Interviewer: What is the target? Its sequence is: MTRSKSPPPSKAAERLMEYLDIIKMAQDQRGKALWYDIYRRAGNQYQTDSMIQYLQDNGLIGGNKEEGYHMTEKGHTWHDILKKHRDLVGVLTRELSGDRRKEW
The starting binder, an antibody Fv with a heavy chain (H:) and a light chain (L:), is: VH: QVQLVQSGAEVKKPGASVKLSCKASGYNFLHYHIHWVRQAPGQSLEWLGWINFKFDEEQYSQKFQDRVTITRDTSARTSYMELSSLRSGDTAVYFCARNDDENSSPAFQYWGKGTLVTVSS VL: DIQMTQSPDSLAVSLGERATINCKSSQSLQDDFDGFAGLAWYQQKPGQPPKVLIYWTSRRASGVPDRFSASGSGTDFTLTISSLQAADVAVYYCHQAFNDVQTFGQGTKVEIK

The predicted pose of the binder on its target:
């Protein structure tokens, strides 16, 4: 079987959720996240720039380094959807794994 | 508009130190790193390190970390790079550079004109 | 550190012909999720600082003619000039910014045959 070139859908959703959480946590009270505030949460320059480029390419954030970044309406909508998905998966996982001794 | 203005050429003897400057204008320098890169005659580009103006944090190339110090003066909108224990192999043009603001990428869109440092006995 | 190796070291191409430059890294320049490789290409002419041509492996910087294209992933990257012009005589460098230490290839000199 050929190896997958991209992560499974659930891992992709988790990574995207992590990206959007970082933007949200980096925002000031006016909803602007400066590049450096994102960088401090992402850990390094490459991760910061690749994350921002990915979010911009998908229309989830707008802005630039000079003015700061903000979530678009699409970004907020996807963030809400992903949070609901994560919450639902968490509920179902706890219900289904109430007996963690089943199988691996 | 974005400009990076560098100090003038330097001639030094082996064992001395040199301190170069890079003055930023036309953008909010607190939002960006300044990178330092050198190029010996006929040779490739070598990255020395970067500095963050907002938090005064820096990172250095492993090759140079024992001899290079990158600093900043926020009120002067200037980064400095000091290289100590100079040797003839340190003869090079030293550039400062900044990343792009429109395309969130690590590529260096803006460069100073460079400062020639000549190390000779 | 990530080693960056370009080939060839020099290249002579007739006007209007294709020039191809390769760059290979000692390890992958991308993670698994977003697929962005931290790889850029620069053009440098004598007495000038480098000028960015390509960022994120394949994206042309503003003002760069479309005869410049680039591709690659992982460890193998290519810059192509589809129809060489006199203004394209320069040295070309690849640049990785995937980890903390950034490195450049040794350069490829492009000349008119």
């Amino acid at each position: 079987m050929t190896r997958s070139k991209s992560p499974p859908p659930s891992k992709a959703a988790e990574r995207l959720m992590e990206y959007l959480d970082i933007i949200k946590m980096a925002q000031d009270q006016r909803g602007k996240a400066l590049w450096y505030d994102i960088y401090r949460r992402a850990g390094n320059q490459y991760q910061t720039d690749s994350m921002i480029q990915y979010l911009q390419d998908n229309g989830l954030i707008g802005g630039n380094k000079e003015e700061g970044y903000h979530m678009t309406e699409k970004g907020h909508t996807w963030h809400d959807i992903l949070k609901k998905h994560r919450d639902l998966v968490g509920v179902l996982t706890r219900e289904l794994s109430g007996d963690r001794r089943k199988e691996w | 508009q974005v400009q990076l203005v560098q100090s003038g050429a330097e001639v030094k003897k082996p064992g001395a130190s040199v301190k170069l400057s890079c003055k930023a204008s036309g953008y909010n320098f607190l939002h960006y790193h300044i990178h330092w890169v050198r190029q010996a005659p006929g040779q490739s580009l070598e990255w020395l390190g970067w500095i963050n103006f907002k938090f005064d944090e820096e990172q250095y190339s492993q090759k140079f970390q024992d001899r290079v110090t990158i600093t900043r003066d926020t009120s002067a909108r200037t980064s400095y790079m000091e290289l100590s224990s100079l040797r003839s192999g340190d003869t090079a043009v030293y550039f400062c550079a900044r990343n792009d603001d429109e395309n969130s990428s690590p590529a260096f869109q803006y460069w100073g004109k460079g400062t020639l440092v000549t190390v000779s006995s | 550190d990530i080693q960056m190796t370009q080939s060839p070291d020099s290249l002579a191409v007739s006007l209007g012909e294709r020039a191809t430059i390769n760059c290979k890294s000692s390890q992958s320049l991308q993670d698994d999720f977003d697929g962005f490789a931290g790889l850029a290409w620069y053009q440098q002419k004598p007495g000038q600082p480098p000028k960015v041509l390509i960022y994120w492996t394949s994206r042309r910087a503003s003002g760069v003619p479309d005869r410049f294209s680039a591709s690659g992933s992982g460890t193998d990257f290519t810059l192509t000039i589809s129809s060489l012009q006199a203004a394209d005589v320069a040295v070309y460098y690849c640049h990785q910014a995937f980890n903390d230490v950034q490195t450049f290839g040794q350069g490829t000199k492009v000349e008119i045959k």

Designer: It is an ArnR1-like winged helix-turn-helix domain from Archaea, a fold best known for binding DNA. Every structure and every outcome we discuss is computed, not measured in a laboratory. Residues are numbered sequentially along each chain.

Interviewer: Where does the binder sit?

Designer: On a helical face rich in aromatic and polar residues. In the starting model, the heavy chain covers the target's Trp35, Tyr36, Asp37 and Arg40 and reaches the loop at Lys65 and Glu66. The light chain covers Arg15, Tyr19, Tyr46, Ser50, Gln53 and Tyr54. This is the first working design.

Interviewer: Start with H:Asn52 to Asp, in the second heavy CDR, and L:Leu29 to Asn, in the first light CDR. What do the old residues do?

Designer: H:Asn52 packs against the target's Tyr36, and L:Leu29 only grazes Tyr46. The double mutant is a poorer predicted binder, so the working design stays. The model offers no pose reliable enough to show new contacts. Placing a charge against Tyr36's ring may hurt, but the pair cannot be separated.

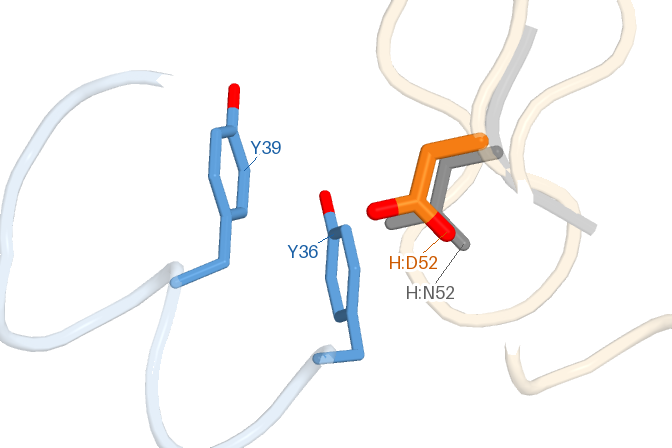
Close-up of H:Asn52 to Asp, laid onto the earlier pose, with the old side chain gray, the new one orange and the target's Tyr36 and Tyr39 blue. These views use one predicted model apiece and draw its polar contacts as dashes; the description keeps to bonds found in a majority of the models.

Interviewer: Next, two mutations in the first light CDR: L:Asp31 to Ser and L:Asp34 to Tyr.

Designer: L:Asp31 forms a salt bridge with the target's Arg15. L:Asp34 hydrogen-bonds to Tyr19 and Ser50 and packs on Tyr54. Together, the changes are predicted to destabilize the complex greatly, and neither is kept. No trustworthy new contacts emerge. Serine cannot replace the charge facing Arg15, which is a likely part of the cost; tyrosine's share is unknown.

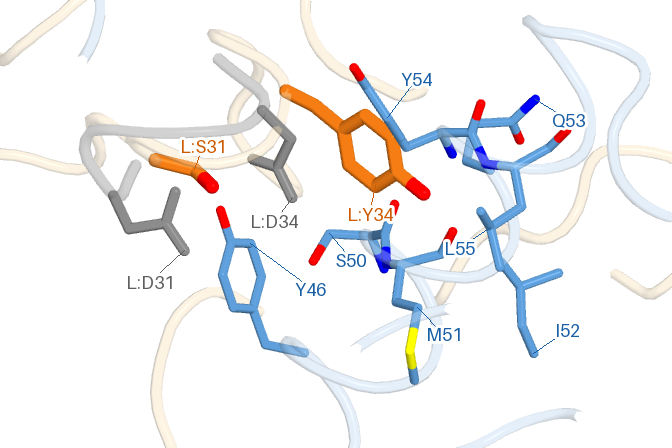
Close-up of L:Asp34 to Tyr and L:Asp31 to Ser, laid onto the earlier pose, with the target's Tyr46, Ser50, Met51, Ile52, Gln53, Tyr54 and Leu55.

Interviewer: Now H:Ser105 to Tyr, in the third heavy CDR, with L:Phe33 to Ser, in the first light CDR.

Designer: H:Ser105 makes slight contact with the target's Asp49. L:Phe33 is far busier, packing on Ala12, Arg15, Leu16, Tyr19 and Tyr54. Binding is predicted to diminish severely, and the working design is unchanged. The new interface can't be read with confidence. Serine is too small and polar to fill phenylalanine's place, a plausible reason, though the tyrosine may contribute.

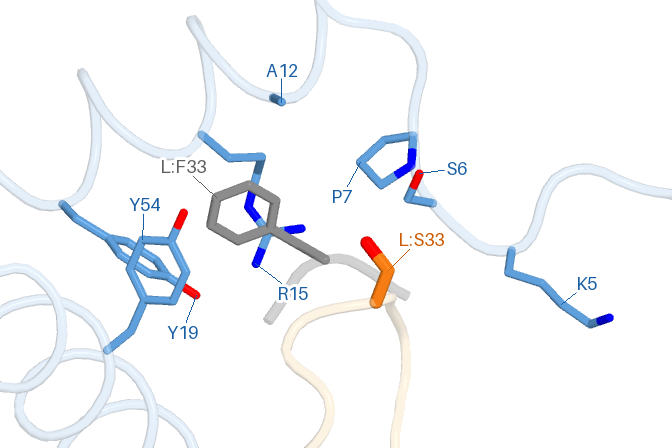
Close-up of L:Phe33 to Ser, laid onto the earlier pose, with the target's Lys5, Ser6, Pro7, Ala12, Arg15, Tyr19 and Tyr54.

Interviewer: What about H:Ser104 to Arg, in the third heavy CDR, with L:Asp31 to Asn?

Designer: H:Ser104 hydrogen-bonds to the target's Asp49 and packs on Ile52, while L:Asp31 holds its salt bridge to Arg15. This design is a much poorer predicted binder and is set aside. Its pose is too uncertain to interpret. Asparagine is close to aspartate in size but has no charge, so losing the pairing with Arg15 may matter. The arginine's effect is not isolated.

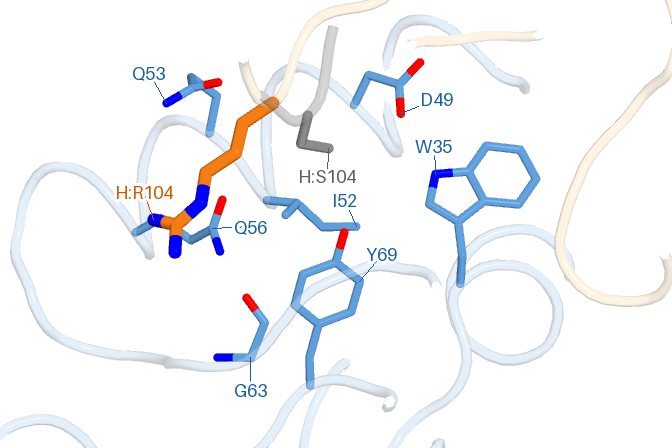
Close-up of H:Ser104 to Arg, laid onto the earlier pose, with the target's Trp35, Asp49, Ile52, Gln53, Gln56, Gly63 and Tyr69.

Interviewer: Then L:Leu29 to Glu with L:Phe98 to Tyr, the latter in the third light CDR.

Designer: L:Leu29 grazes the target's Tyr46, and L:Phe98 packs on that same residue. The pair is predicted to destabilize the complex strongly, so both original residues remain. No dependable contacts can be assigned to the replacements. Glutamate puts a charge beside an aromatic ring, which could be costly, but the old contacts alone don't explain so large a drop.

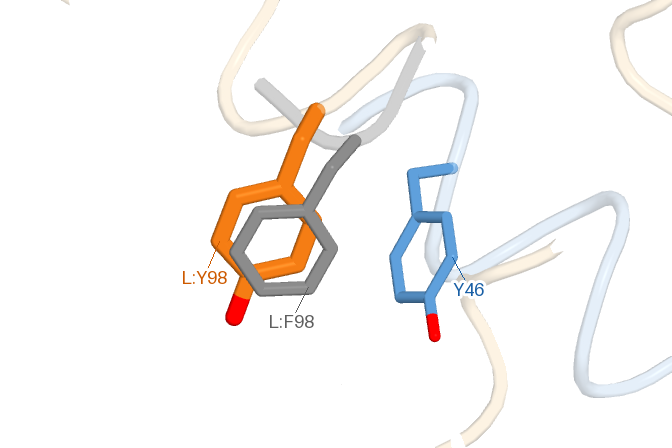
Close-up of L:Phe98 to Tyr, laid onto the earlier pose, with the target's Tyr46.

Interviewer: L:Phe33 returns, this time to Ala, alongside L:Ala97 to Trp in the third light CDR.

Designer: L:Phe33 has the broad packing already described, from the target's Ala12 to Tyr54; L:Ala97 lightly touches Tyr46. Predicted binding falls steeply, and the working design stands. Again, the model doesn't settle on a clear arrangement. Alanine leaves much less surface to pack than phenylalanine, which may explain some of the loss. The bulky tryptophan is a second suspect.

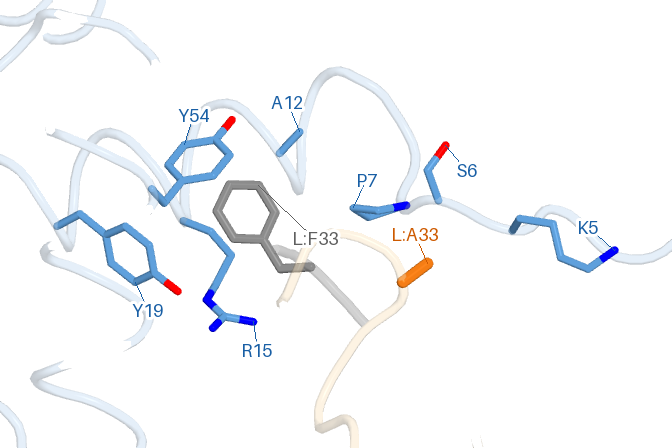
Close-up of L:Phe33 to Ala, laid onto the earlier pose, with the target's Lys5, Ser6, Pro7, Ala12, Arg15, Tyr19 and Tyr54.

Interviewer: Consider H:Phe55 to Arg, in the second heavy CDR, and L:Leu29 to Phe.

Designer: H:Phe55 packs on the target's Tyr36 and Arg40, and L:Leu29 has its slight contact with Tyr46. The result is a far poorer predicted binder, and neither mutation is adopted. The new side chains have no firmly placed contacts. An arginine near the target's Arg40 sets like charges close together, a likely problem, although the light-chain change could also contribute.

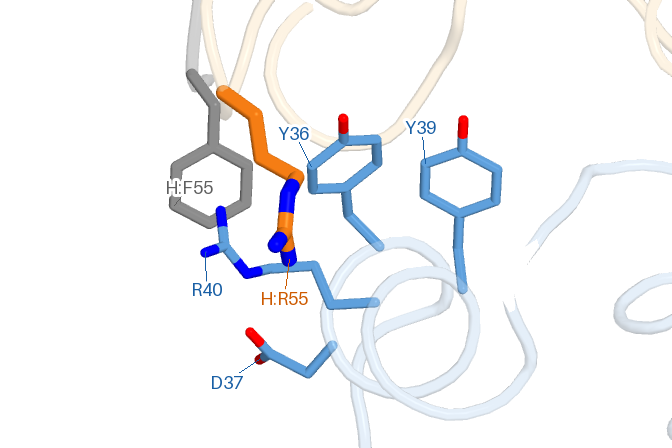
Close-up of H:Phe55 to Arg, laid onto the earlier pose, with the target's Tyr36, Asp37, Tyr39 and Arg40.

Interviewer: And L:Phe33 to Gln with L:Phe98 to Leu?

Designer: Both old residues pack: L:Phe33 across the target's Ala12, Arg15, Leu16, Tyr19 and Tyr54, and L:Phe98 on Tyr46. Replacing them is predicted to diminish binding drastically, so the working design keeps both. No confident contacts replace theirs. Two aromatic rings disappear at once, which probably weakens packing, but the split between them is unknown.

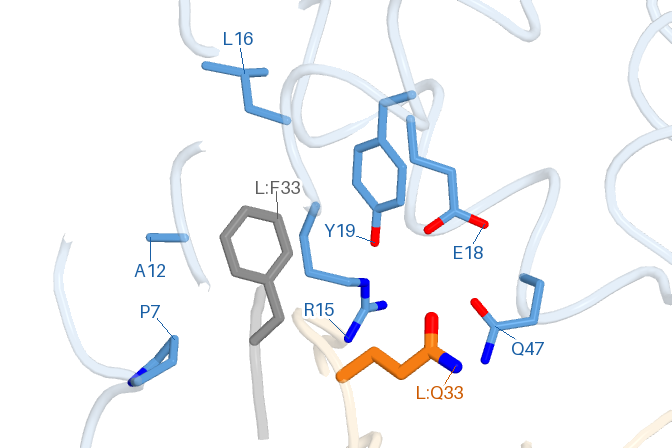
Close-up of L:Phe33 to Gln, laid onto the earlier pose, with the target's Pro7, Ala12, Arg15, Leu16, Glu18, Tyr19 and Gln47.

Interviewer: Next, H:Phe55 to Tyr, with H:Pro106 to Asn in the third heavy CDR.

Designer: H:Phe55 packs on the target's Tyr36 and Arg40; H:Pro106 brushes Gln45 and Asp49. This design is a better predicted binder and becomes the working design. H:Tyr55 keeps both packing contacts and adds packing and a hydrogen bond to Asp37. H:Asn106 hydrogen-bonds to Gln45. Elsewhere, L:Asp100 gains contact with Tyr39, while L:Asp31's salt bridge to Arg15 is no longer seen. Tyrosine probably helps by keeping the ring and adding a polar group, but the two mutations share the credit.

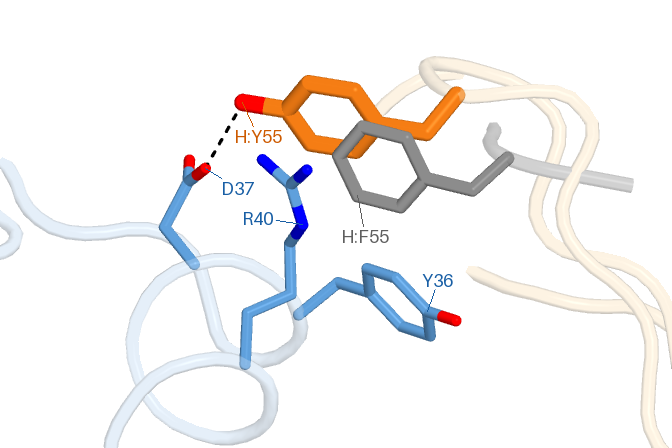
Close-up of H:Phe55 to Tyr, with the target's Tyr36, Asp37 and Arg40.

Interviewer: From there, a single mutation in the first heavy CDR: H:His31 to Lys.

Designer: H:His31 packs on the target's Leu34, and its side chain hydrogen-bonds to the backbone of Lys65 and Glu66. Lysine alone is predicted to destabilize the complex by a large margin, so histidine stays. No new contacts can be trusted. A positive charge near Lys65 may be unwelcome, yet Glu66 is also close, so the reason remains open.

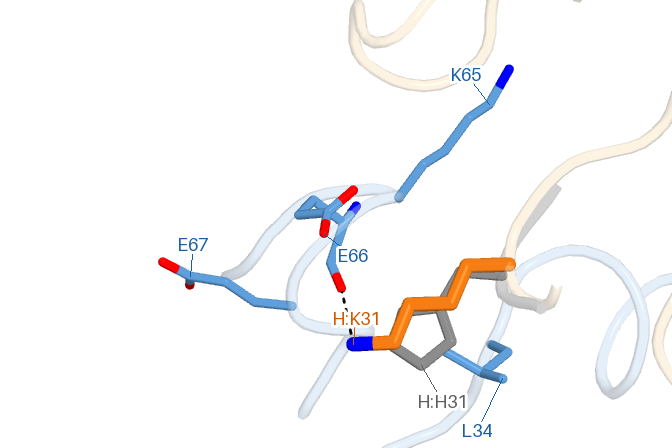
Close-up of H:His31 to Lys, with the target's Leu34, Lys65, Glu66 and Glu67.

Interviewer: Now H:Asn28 to Ser, in the first heavy CDR, with H:Tyr55 to Thr.

Designer: H:Asn28 hydrogen-bonds to the target's Glu66 through its own backbone. H:Tyr55 packs on Tyr36, Asp37 and Arg40 and hydrogen-bonds to Asp37. The double mutant is a far poorer predicted binder and is not carried forward. Its interface remains unresolved. Threonine has no aromatic ring to pack as tyrosine does, a likely cost; the serine's effect can't be told apart.

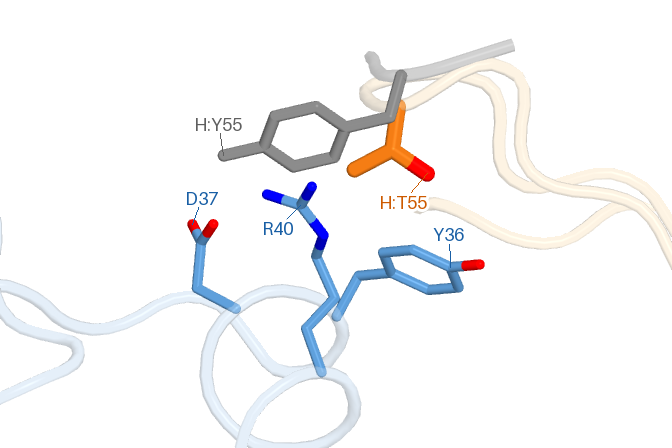
Close-up of H:Tyr55 to Thr, laid onto the earlier pose, with the target's Tyr36, Asp37 and Arg40.

Interviewer: H:Tyr27 to Arg, in the first heavy CDR, and L:Phe98 to Gly?

Designer: H:Tyr27 barely reaches the target's Glu66, whereas L:Phe98 packs on Tyr46. A severe loss of binding is predicted, and the working design holds. The model gives no clear replacement contacts. Glycine has no side chain to pack on Tyr46, a reasonable partial explanation. Arginine near Glu66 might look favorable by charge, but its own effect is hidden.

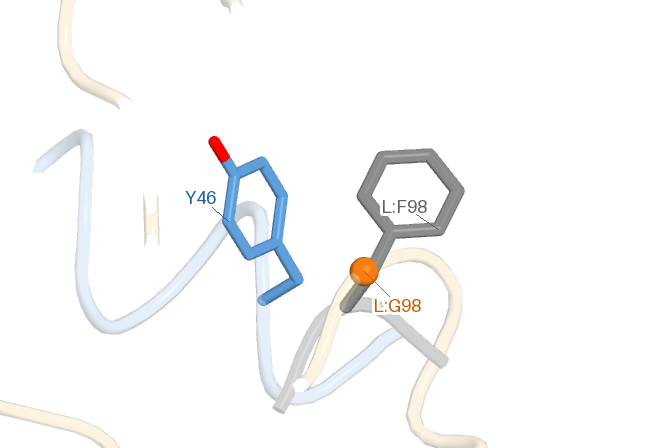
Close-up of L:Phe98 to Gly, with the target's Tyr46.

Interviewer: Then L:Arg59 to His, in the second light CDR, with L:Phe98 to Met.

Designer: L:Arg59 lightly touches the target's Gln53 and Asp57, and L:Phe98 packs on Tyr46. Together the mutations make a much poorer predicted binder, and both are dropped. Nothing definite can be said about new contacts. Methionine is greasy but not aromatic, so weaker packing on Tyr46 is possible; the histidine is equally untested by itself.

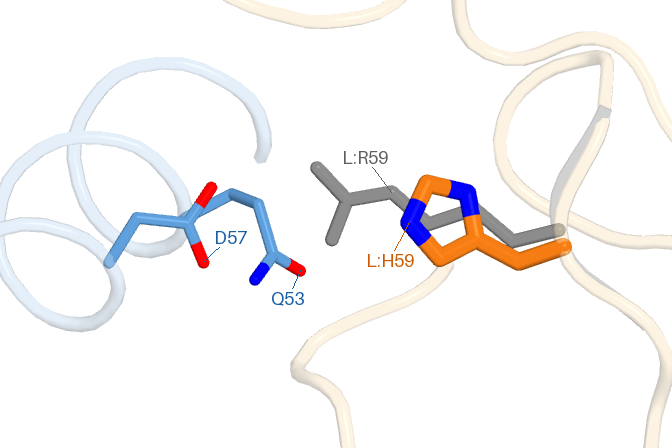
Close-up of L:Arg59 to His, laid onto the earlier pose, with the target's Gln53 and Asp57.

Interviewer: Another single mutation: L:Asp34 to Phe, in the first light CDR.

Designer: In the current working design, L:Asp34 only skims the target's Tyr19 and Ser50. Phenylalanine is predicted to stabilize the complex, and it is carried forward. It packs on Tyr19 and Tyr54. An aromatic side chain probably suits these two tyrosines better than a charged one, and here no second mutation clouds the comparison.

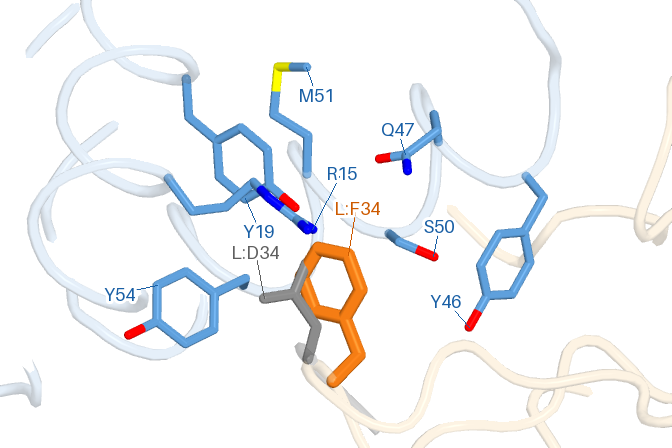
Close-up of L:Asp34 to Phe, with the target's Arg15, Tyr19, Tyr46, Gln47, Ser50, Met51 and Tyr54.

Interviewer: With that in place, H:Ser104 to Arg and L:Phe98 to Trp?

Designer: H:Ser104 lightly touches the target's Asp49, and L:Phe98 packs on Tyr46. Predicted binding is essentially unchanged, so the working design isn't replaced. H:Arg104 grazes Gln53 instead, and L:Trp98 still packs on Tyr46. Retaining an aromatic ring there may help explain the steady result, though one mutation could be offsetting the other.

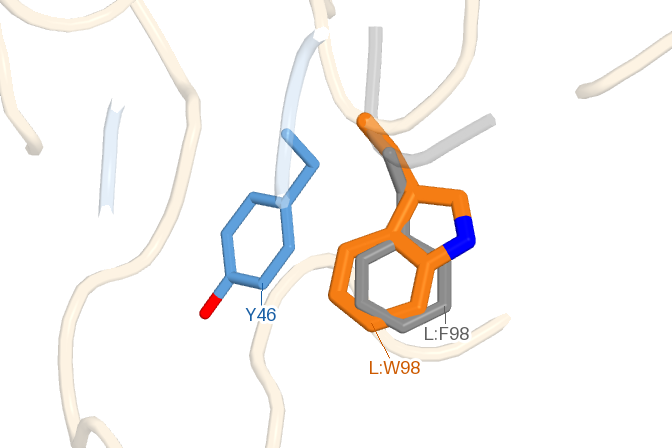
Close-up of L:Phe98 to Trp, with the target's Tyr46.

Interviewer: And H:His33 to Pro, in the first heavy CDR, with H:Asp101 to Thr in the third?

Designer: H:His33 packs on the target's Trp35, and H:Asp101 slightly touches Lys65. The pair is predicted to boost binding and enters the working design. H:Pro33 packs on both Trp35 and Tyr36. H:Thr101 packs on Asn64 and forms a backbone-to-backbone hydrogen bond with Lys65. H:Glu57 loses its contacts with Tyr36, while H:Lys54 gains packing there. Proline's nonpolar ring may suit the aromatic pair, but the gain belongs to both mutations together.

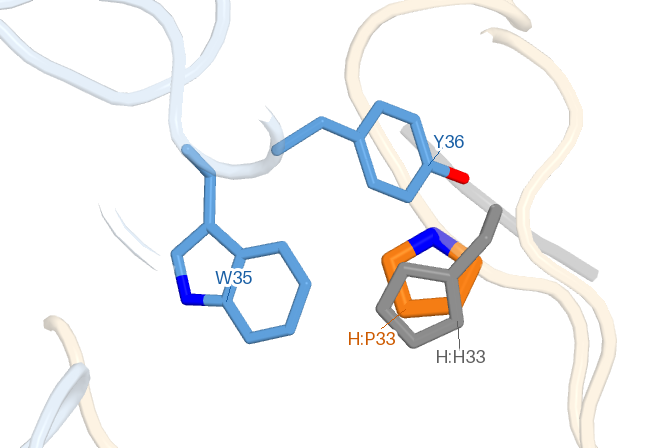
Close-up of H:His33 to Pro, with the target's Trp35 and Tyr36.

Interviewer: Which design is best overall?

Designer: This last one, a far better predicted binder than the start. It carries H:His33 to Pro, H:Phe55 to Tyr, H:Asp101 to Thr, H:Pro106 to Asn and L:Asp34 to Phe. Its sequence is: VH: QVQLVQSGAEVKKPGASVKLSCKASGYNFLHYPIHWVRQAPGQSLEWLGWINFKYDEEQYSQKFQDRVTITRDTSARTSYMELSSLRSGDTAVYFCARNDTENSSNAFQYWGKGTLVTVSS VL: DIQMTQSPDSLAVSLGERATINCKSSQSLQDDFFGFAGLAWYQQKPGQPPKVLIYWTSRRASGVPDRFSASGSGTDFTLTISSLQAADVAVYYCHQAFNDVQTFGQGTKVEIK

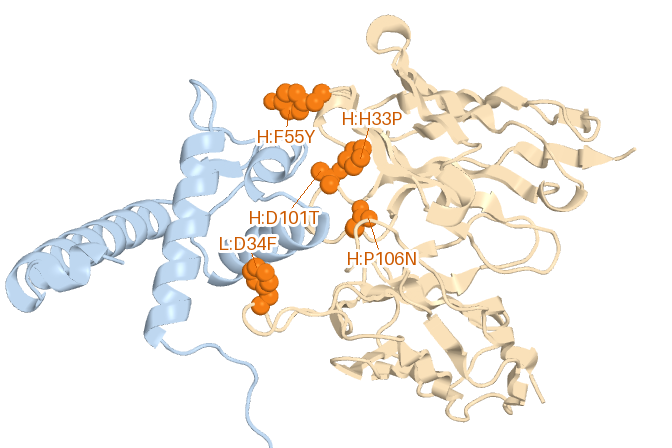
The whole final complex, with the target pale blue, the binder pale orange and the side chains that differ from the start shown as orange spheres.

Interviewer: So what does this target want from a binder?

Designer: The predictions favor aromatic side chains on the light chain. L:Phe34 has the clearest support, since it was tested alone, and it faces the target's Tyr19 and Tyr54. At L:33, phenylalanine looks valuable: serine, alanine and glutamine all coincide with large losses, though always with a partner mutation. At L:98, phenylalanine or tryptophan seems suitable against Tyr46. Tyrosine, leucine, glycine and methionine fare badly there, again only in pairs.

On the heavy chain, the predictions favor tyrosine at H:55, where it meets Tyr36, Asp37 and Arg40; arginine and threonine appear in much poorer designs. Histidine at H:31 is worth keeping, because lysine alone is strongly unfavorable. Proline at H:33 and threonine at H:101 are supported as a pair, and asparagine at H:106 only alongside H:Tyr55.

Charge needs matching. An acid at L:31 can pair with the target's Arg15, and both uncharged replacements accompany large losses. The final model also pairs H:Lys54 with Asp37, H:Glu57 with Arg40 and L:Arg59 with Asp57; the first two were never varied. What to avoid, on this evidence, is shrinking the aromatic contacts or removing the acid at L:31. Arginine at H:104 remains unsettled, with one much poorer design and one level result.